Scientist: The target is a cyclic nucleotide-binding domain-containing protein from Acholeplasma: MNYELFEFSQEGYKSLMTYQNWRVAILNYIDDCSLDGLIYFEAHHETDEVFVLLDGSATLLFLDVNDEKSLSIEAVHLEKNKIYNVKKDVYHTQVLSIDAKLLIIEEDNTGDLNSTKYYIDSKLRTKIKEIL

The starting nanobody is: QVQLVESGGGLVQAGDSLRLSCAASGRTFSSYLMGWFRQAPGKERERVASINPDGSFTDYADSVKGRFTISRDNAKRTLYLQMNTLKPEDTAVYYCAASEDFRRRYWGQGTQVTVSS

In silico complex, binder last:
């Protein structure tokens, strides 16, 4: 067998293949990726995370958290077919259009044991809505 | 997979209280992020409240803040919404939802809440 073919058209995130230490996944729209449905930013402590927009539109949101309780949010509107490498330890989340499809690459061991969540309360959600 | 069944809806008068319940089947209820959503006729479905797996974080839509309380009992695999000081604008079908960390979202079939003036 010379190659494998993977596709995924249902909602949400699915890991489609693993090679050595890294995995390739697709993230399609799910309510958790809507502006009203966002719940947390997440930082991964043992991997960078590659994002490529394949279809639709997507915005990466980055949260800067520090000891002074100062929170700043940066938004990056993804261009289709460009590679965005989110660095290890960076709090991020994404807002997707209904027809969005993202390719994601990261270490296969990435999960709750090596990631930290920052939950979005109503004040932070208002802040996000103001910059989008 | 998980199945969600809402109960506790009904017809009430403005100012009344009502408590919704959502019974979940499945082994992993305690790991899900849970929420209540509602949809009034002719309107888009909107988030009402959210609660994280261990209950340490909750969040509410501005329209219900101070009146509604979300809670969960992981031992009974049940999600609750206590709705106080109900208003006619709270009239909607209320849906229980569970999220499997961006992988899948599960929805109940909904329970009708009608608030008359």
């Amino acid at each position: 067998m010379n190659y494998e073919l993977f596709e995924f058209s249902q909602e949400g995130y699915k890991s489609l293949m693993t090679y050595q230490n890294w995995r390739v996944a697709i993230l399609n729209y799910i309510d958790d990726c809507s502006l009203d449905g966002l719940i947390y930013f997440e930082a991964h402590h043992e991997t960078d995370e590659v994002f490529v927009l394949l279809d639709g539109s997507a915005t990466l949101l980055f949260l800067d958290v520090n000891d002074e309780k100062s929170l700043s949010i940066e938004a990056v509107h993804l261009e289709k077919n460009k590679i965005y490498n989110v660095k290890k330890d960076v709090y991020h989340t994404q807002v997707l259009s209904i027809d969005a499809k993202l390719l994601i690459i990261e270490e296969d061991n990435t999960g709750d044991l090596n990631s930290t969540k920052y939950y979005i309360d109503s004040k932070l959600r208002t802040k996000i809505k103001e910059i989008l | 997979q998980v199945q969600l069944v809402e109960s506790g809806g009904g017809l009430v008068q403005a100012g009344d209280s009502l408590r919704l319940s959502c019974a979940a089947s499945g082994r992993t209820f305690s790991s899900y992020l849970m929420g209540w959503f509602r949809q009034a006729p002719g309107k888009e479905r909107e988030r009402v409240a959210s609660i994280n797996p261990d209950g340490s974080f909750t969040d509410y839509a501005d329209s219900v803040k101070g009146r509604f309380t979300i809670s969960r009992d992981n031992a009974k695999r049940t999600l609750y919404l206590q709705m106080n000081t109900l208003k006619p604008e709270d009239t909607a079908v209320y849906y229980c939802a569970a999220s499997e960390d961006f992988r899948r979202r599960y929805w109940g079939q909904g329970t009708q809440v009608t608030v008359s003036s």

How does it sit?

Colleague: Numbering each chain sequentially, without an antibody scheme, its CDR3 lays F102 against target D32, C33 and Y40, while R105 pairs with target D31 and D32. L33 in CDR1 meets target I39, and CDR2 lies along target Y119 to S122. These complexes are modeled, and every binding outcome is a prediction drawn from them, not a measurement.

Scientist: What about F57L+D59E+R103K? Binder F57 rests on target Y119, I120 and D121, D59 bonds to target S122 and R125, and R103 touches target Y13.

Colleague: That candidate scores far below the start. No reliable pose emerges, so contacts cannot identify the swap responsible.

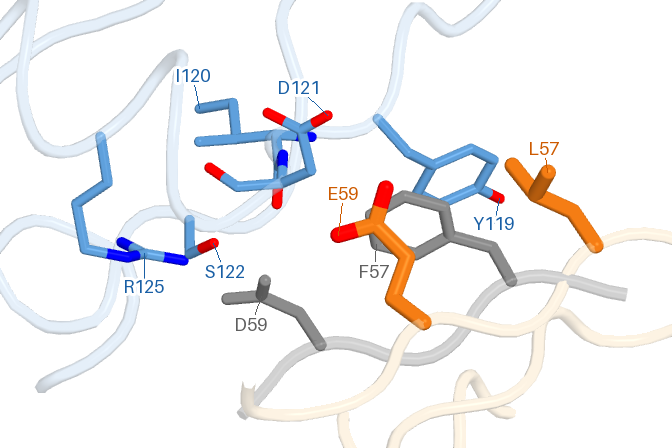
Binder swaps D59E and F57L, with old side chains gray and new ones orange, beside target Y119, D121, S122 and R125 in blue. In every panel, a dashed line is a polar contact in that particular model; only those that persist from model to model count as bonds in the text.

Scientist: And F57Y+D101I+R105Y? Besides F57 on target Y119, this replaces D101, hydrogen-bonded to target Y40, and R105, paired with the target aspartates.

Colleague: Predicted affinity falls sharply, and the placement is uncertain. Losing the positive charge at 105 may contribute, though it isn't isolated here.

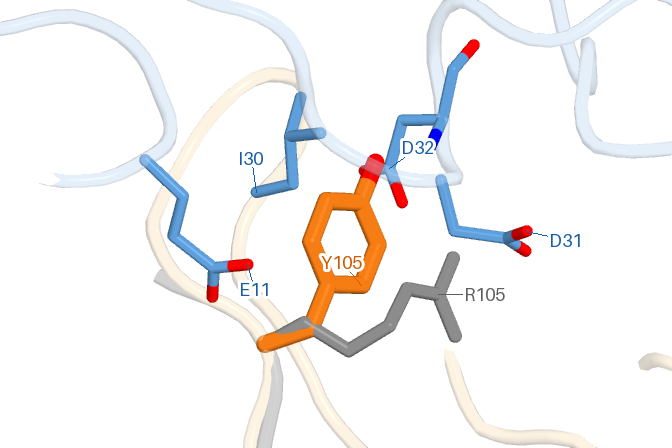
Binder R105Y, laid onto the earlier pose, near target E11, I30, D31 and D32.

Scientist: In Y32I+N52T+R103E, binder Y32 has no lasting contact, N52 touches target Y119, and R103 meets target Y13. What happens?

Colleague: The calculation strongly disfavors it. Binder I32 stays free and T52 keeps target Y119, but E103 only grazes the surface and R105 loses target I30. An acid near target E11 may be unwelcome.

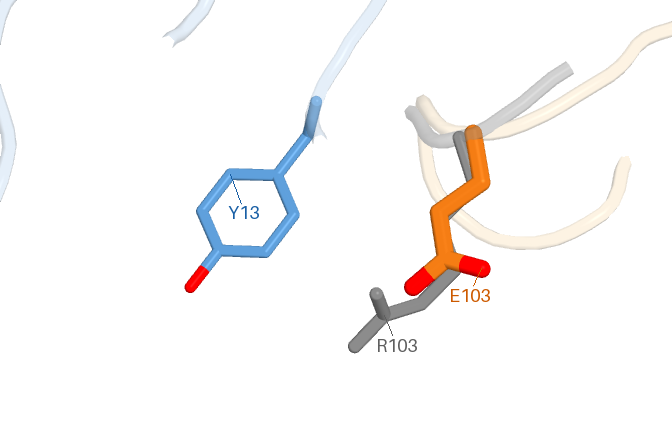
Binder R103E beside target Y13.

Scientist: What does F57L do alone, where the ring spans target Y119, I120 and D121?

Colleague: It is predicted to diminish binding greatly. Leucine keeps only target Y119, which binder P53 now also contacts. Its shape may fit this patch poorly.

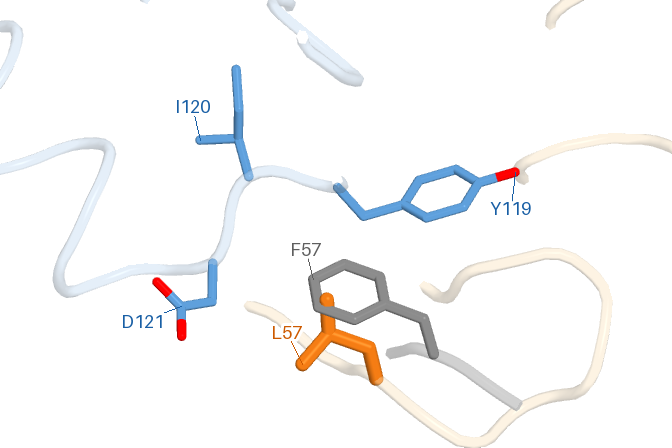
Binder F57L with target Y119, I120 and D121.

Scientist: And P53S+F57L+S99D? Binder P53 skims target Y119 alongside F57, and S99 hydrogen-bonds to target D32.

Colleague: This scores far below the start, with no dependable pose. F57L is costly by itself, and an aspartate facing target D32 could add repulsion.

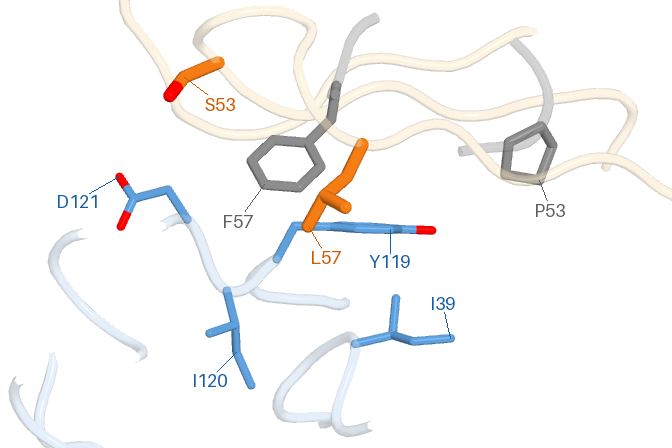
Binder F57L and P53S with target I39, Y119, I120 and D121.

Scientist: How about F102W+R103N+R105K? Binder F102 pairs its backbone with target Y13 and rests on Y40, R103 also touches Y13, and R105 bridges to the aspartates.

Colleague: Predicted affinity rises, making this the best design so far, and all three swaps carry forward. W102 keeps the old contacts and adds hydrogen bonds to target Y40 and E42. K105 retains the salt bridges, while N103 makes only glancing contact. Binder R47 and W107 reach target D36 and D31 respectively, though D101 loses its bond to target Y40. Removing R103 may ease repulsion from target R23, but no single swap can take the credit.

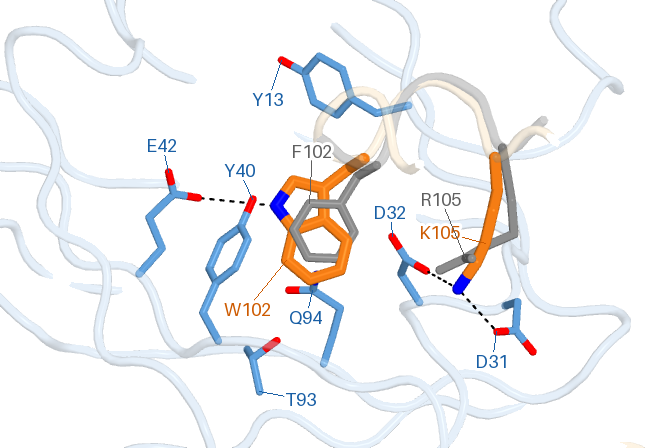
Binder F102W and R105K with target Y13, D31, D32, Y40 and E42.

Scientist: From there, what of W102H+N103M+K105N? That changes the ring on target Y40, the light touch on Y13 and the lysine at D31 and D32.

Colleague: It is predicted to destabilize the complex severely. The pose is unresolved, so the smaller ring and lost charge are only suspects.

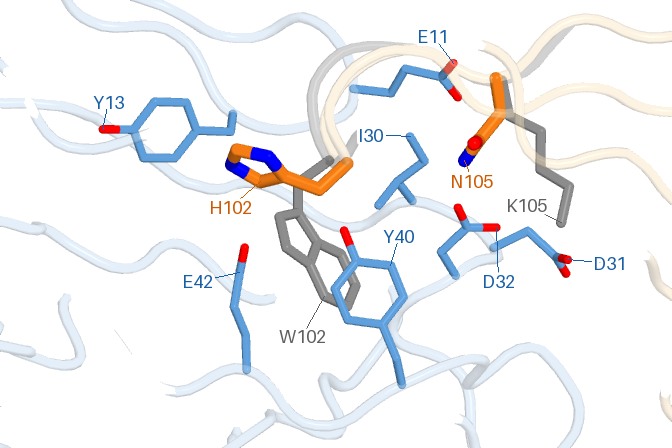
Binder W102H and K105N, laid onto the earlier pose, with target Y13, D31, D32, Y40 and E42.

Scientist: And K105Q alone? The lysine lies against target I30 and pairs with D31 and D32.

Colleague: It scores far below the best design so far, without a convincing pose. Glutamine can hydrogen-bond but is neutral, which suggests those acids need a positive partner.

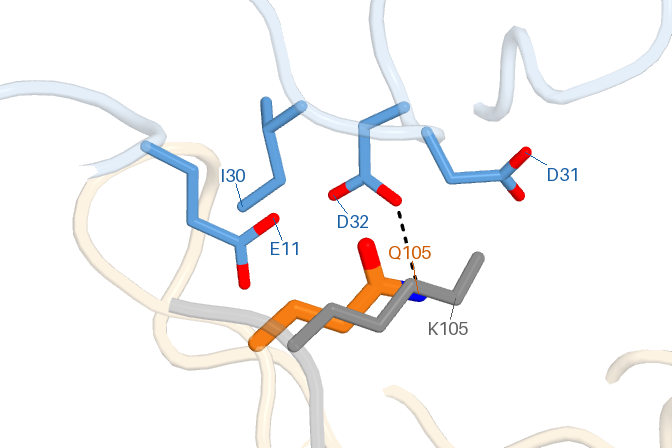
Binder K105Q near target E11, I30, D31 and D32.

Scientist: Consider F57N+D101S+W102R. Binder F57 now touches target Y119 and D121, D101 sits near target D112, and W102 covers target C33 and Y40.

Colleague: The calculation heavily disfavors it and settles on no clear placement. Trading two aromatic rings for polar side chains plausibly costs packing.

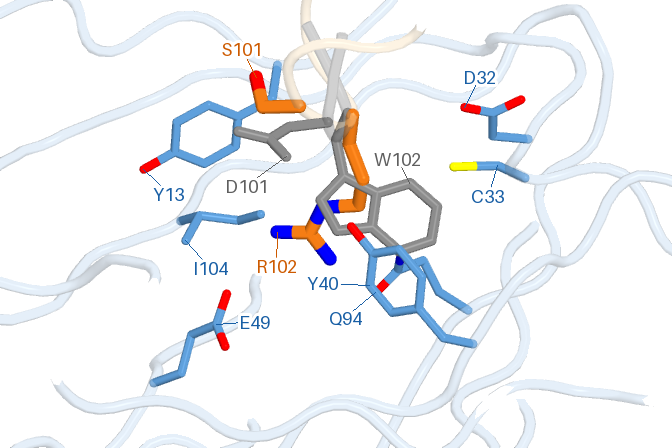
Binder W102R and D101S with target Y13, D32, C33 and Y40.

Scientist: What about L33P+D59T+D101N? Binder L33 contacts target I39 and Y40, D59 bonds to the target S122 backbone, and D101 faces a like charge in target D112.

Colleague: Predicted affinity falls steeply. P33 keeps its contacts and N101 bonds to target Y40 and D112, but T59 hardly reaches the target, and binder R47, W102 and K105 lose hydrogen bonds. The missing aspartate at 59 or backbone strain from proline could be responsible.

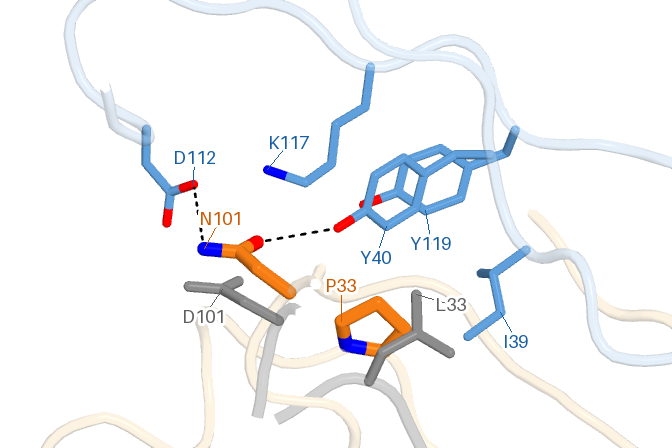
Binder L33P and D101N with target I39, Y40, D112 and K117.

Scientist: Suppose W102F restores the original ring, where tryptophan bonds to target Y40 and E42?

Colleague: Predicted binding is essentially unchanged, and W102 stays. Phenylalanine lacks those bonds but keeps the packing and backbone pairing, while D101 regains target Y40. So the earlier gain probably owes more to R103N, R105K or both.

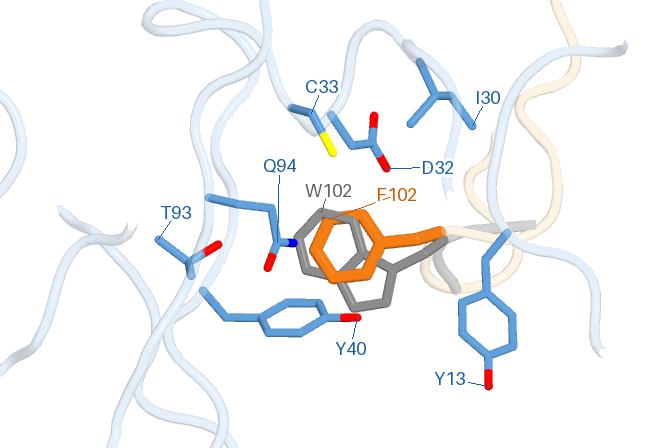
Binder W102F with target Y13, D32, C33 and Y40.

Scientist: And W102F+N103E+K105R? The present residues respectively rest on target Y40, brush E11 and Y13, and engage E11, I30, D31 and D32.

Colleague: That candidate is strongly disfavored by the calculation. F102 packs as before and E103 meets target Y13. R105 keeps the salt bridges but loses the packing and the backbone bond to target E11. Since W102F alone is neutral, suspicion falls on the added acid, the arginine or the combination.

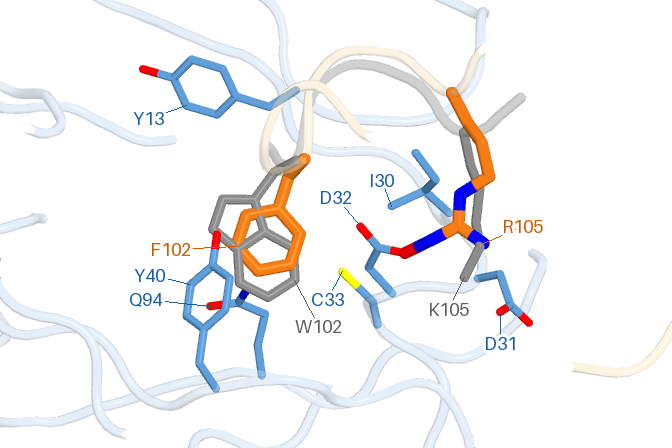
Binder W102F and K105R with target Y13, I30, D31, D32 and Y40.

Scientist: What does L33Y+F57L+D59L do? Those positions contact target I39, Y119 and S122, respectively.

Colleague: It scores far below the best design so far. The nanobody shifts, bringing the new side chains to a patch around target H45, E46 and N114. Together they apparently suit the original site poorly, and the new contacts don't compensate.

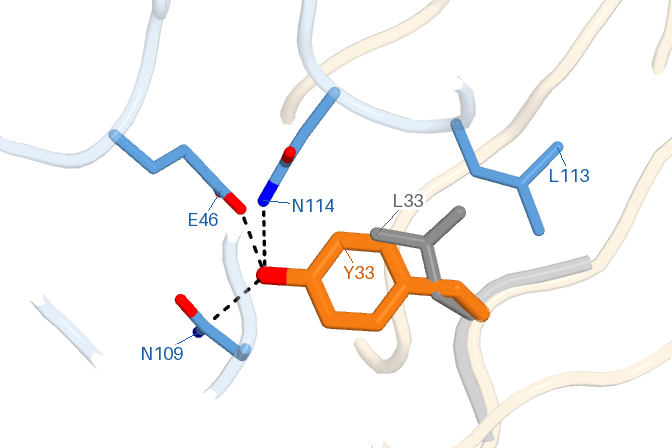
Binder L33Y, with the old binder laid onto the new pose, near target E46, N109, L113 and N114.

Scientist: How does S99K+W102F+K105R fare? All three current residues touch target D32, through a hydrogen bond, packing and a salt bridge.

Colleague: Predicted affinity falls a long way. K99 pairs with target D32, R105 bridges only to D31, and F102 moves off target Y40 toward L27. The two positive side chains may compete for one acid and disturb the loop.

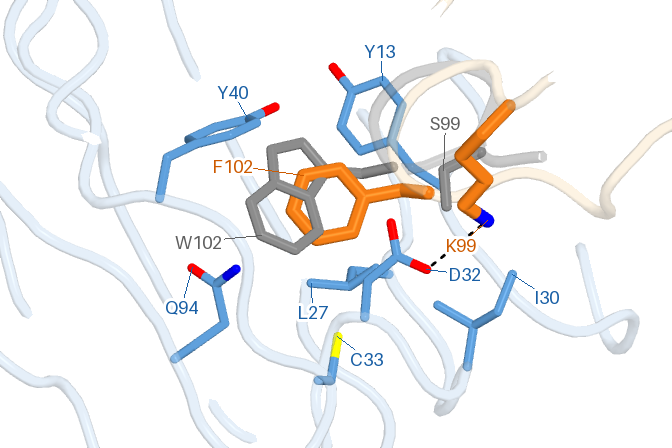
Binder W102F and S99K with target Y13, L27, D32 and Y40.

Scientist: And L33F+D101Y+K105T, replacing the residues on target I39, near D112, and paired with D31 and D32?

Colleague: It is predicted to destabilize the complex greatly, and no trustworthy pose results. Losing the lysine's charge could suffice, leaving the larger rings' effects unknown.

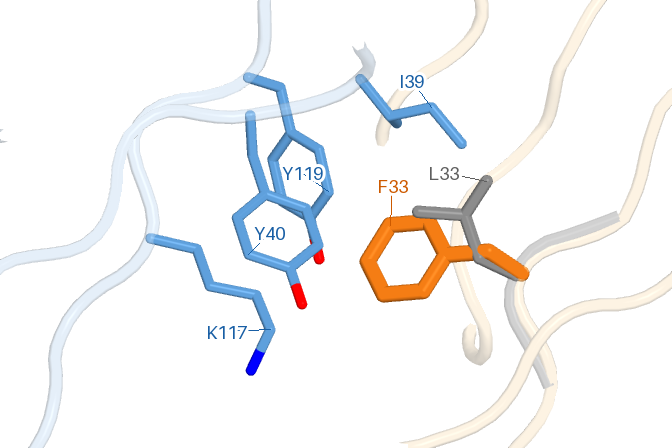
Binder L33F, laid onto the earlier pose, with target I39, Y40, K117 and Y119.

Scientist: What about F57A, at the ring lying on target Y119 and D121?

Colleague: It scores about level with the best design so far, which keeps F57. Alanine scarcely reaches those residues. Elsewhere, binder R47 gains a salt bridge to target D36, while some contacts with target Y40 and E11 lapse. The ring seems dispensable in this design.

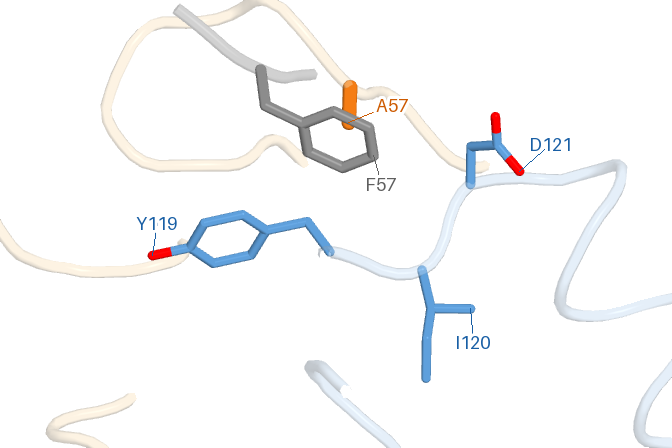
Binder F57A with target Y119, I120 and D121.

Scientist: And K105N alone, at the lysine bridging target D31 and D32?

Colleague: It is predicted to diminish binding drastically, leaving the placement undetermined. As with glutamine, a neutral amide seems unable to replace the charge.

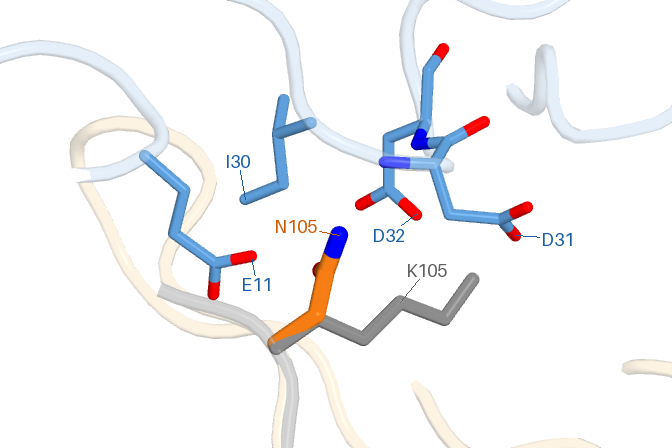
Binder K105N, laid onto the earlier pose, near target E11, I30, D31 and D32.

Scientist: What does F57I do, where phenylalanine meets target Y119 and D121?

Colleague: It is predicted to boost binding, and the swap is kept. Isoleucine holds both contacts, and binder R47 bridges to target D36. Alanine produces that bridge too, so the advantage may lie in how isoleucine's branched shape fits. The contacts don't fully explain it, and leucine's poor result alone comes with a different CDR3.

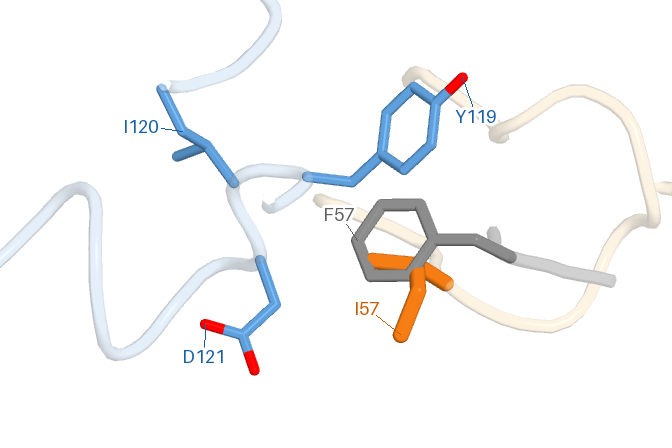
Binder F57I with target Y119, I120 and D121.

Scientist: Which design is best overall?

Colleague: The one carrying F57I+F102W+R103N+R105K, which scores far above the start and has a confidently modeled interface: QVQLVESGGGLVQAGDSLRLSCAASGRTFSSYLMGWFRQAPGKERERVASINPDGSITDYADSVKGRFTISRDNAKRTLYLQMNTLKPEDTAVYYCAASEDWNRKYWGQGTQVTVSS

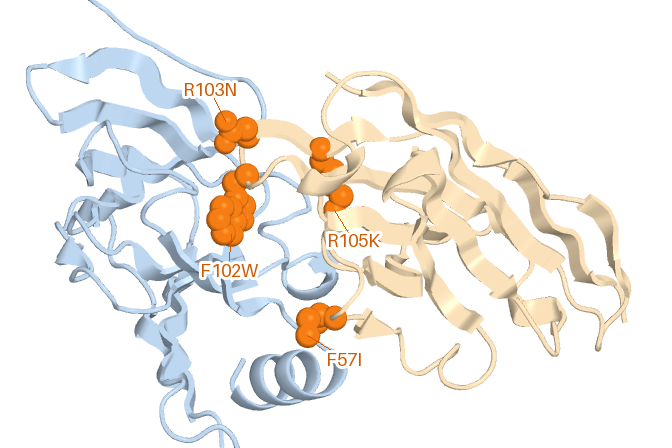
The whole final complex, with the target pale blue, the binder pale orange and side chains that differ from the start as orange spheres.

Scientist: So what does this target want from a binder?

Colleague: The predictions most clearly favor a positive side chain at binder position 105 against target D31 and D32, with lysine in the best designs. At 102 they accept tryptophan or phenylalanine, lying on target D32, C33 and Y40 with its backbone paired to Y13. At 57 they favor isoleucine against target Y119 and D121, where shape seems to matter more than size.

The favored design also has a neutral N103, and keeps L33 on target I39, S99 bonded to target D32, D59 engaging target S122 and R125, and D101 meeting target Y40 and K117, although no single swap isolates those roles. The predictions argue against neutral amides at 105 and leucine at 57. More tentatively, since these come only in combinations, they disfavor an acid at 103, either charge at 99, histidine or arginine at 102, and replacing D59.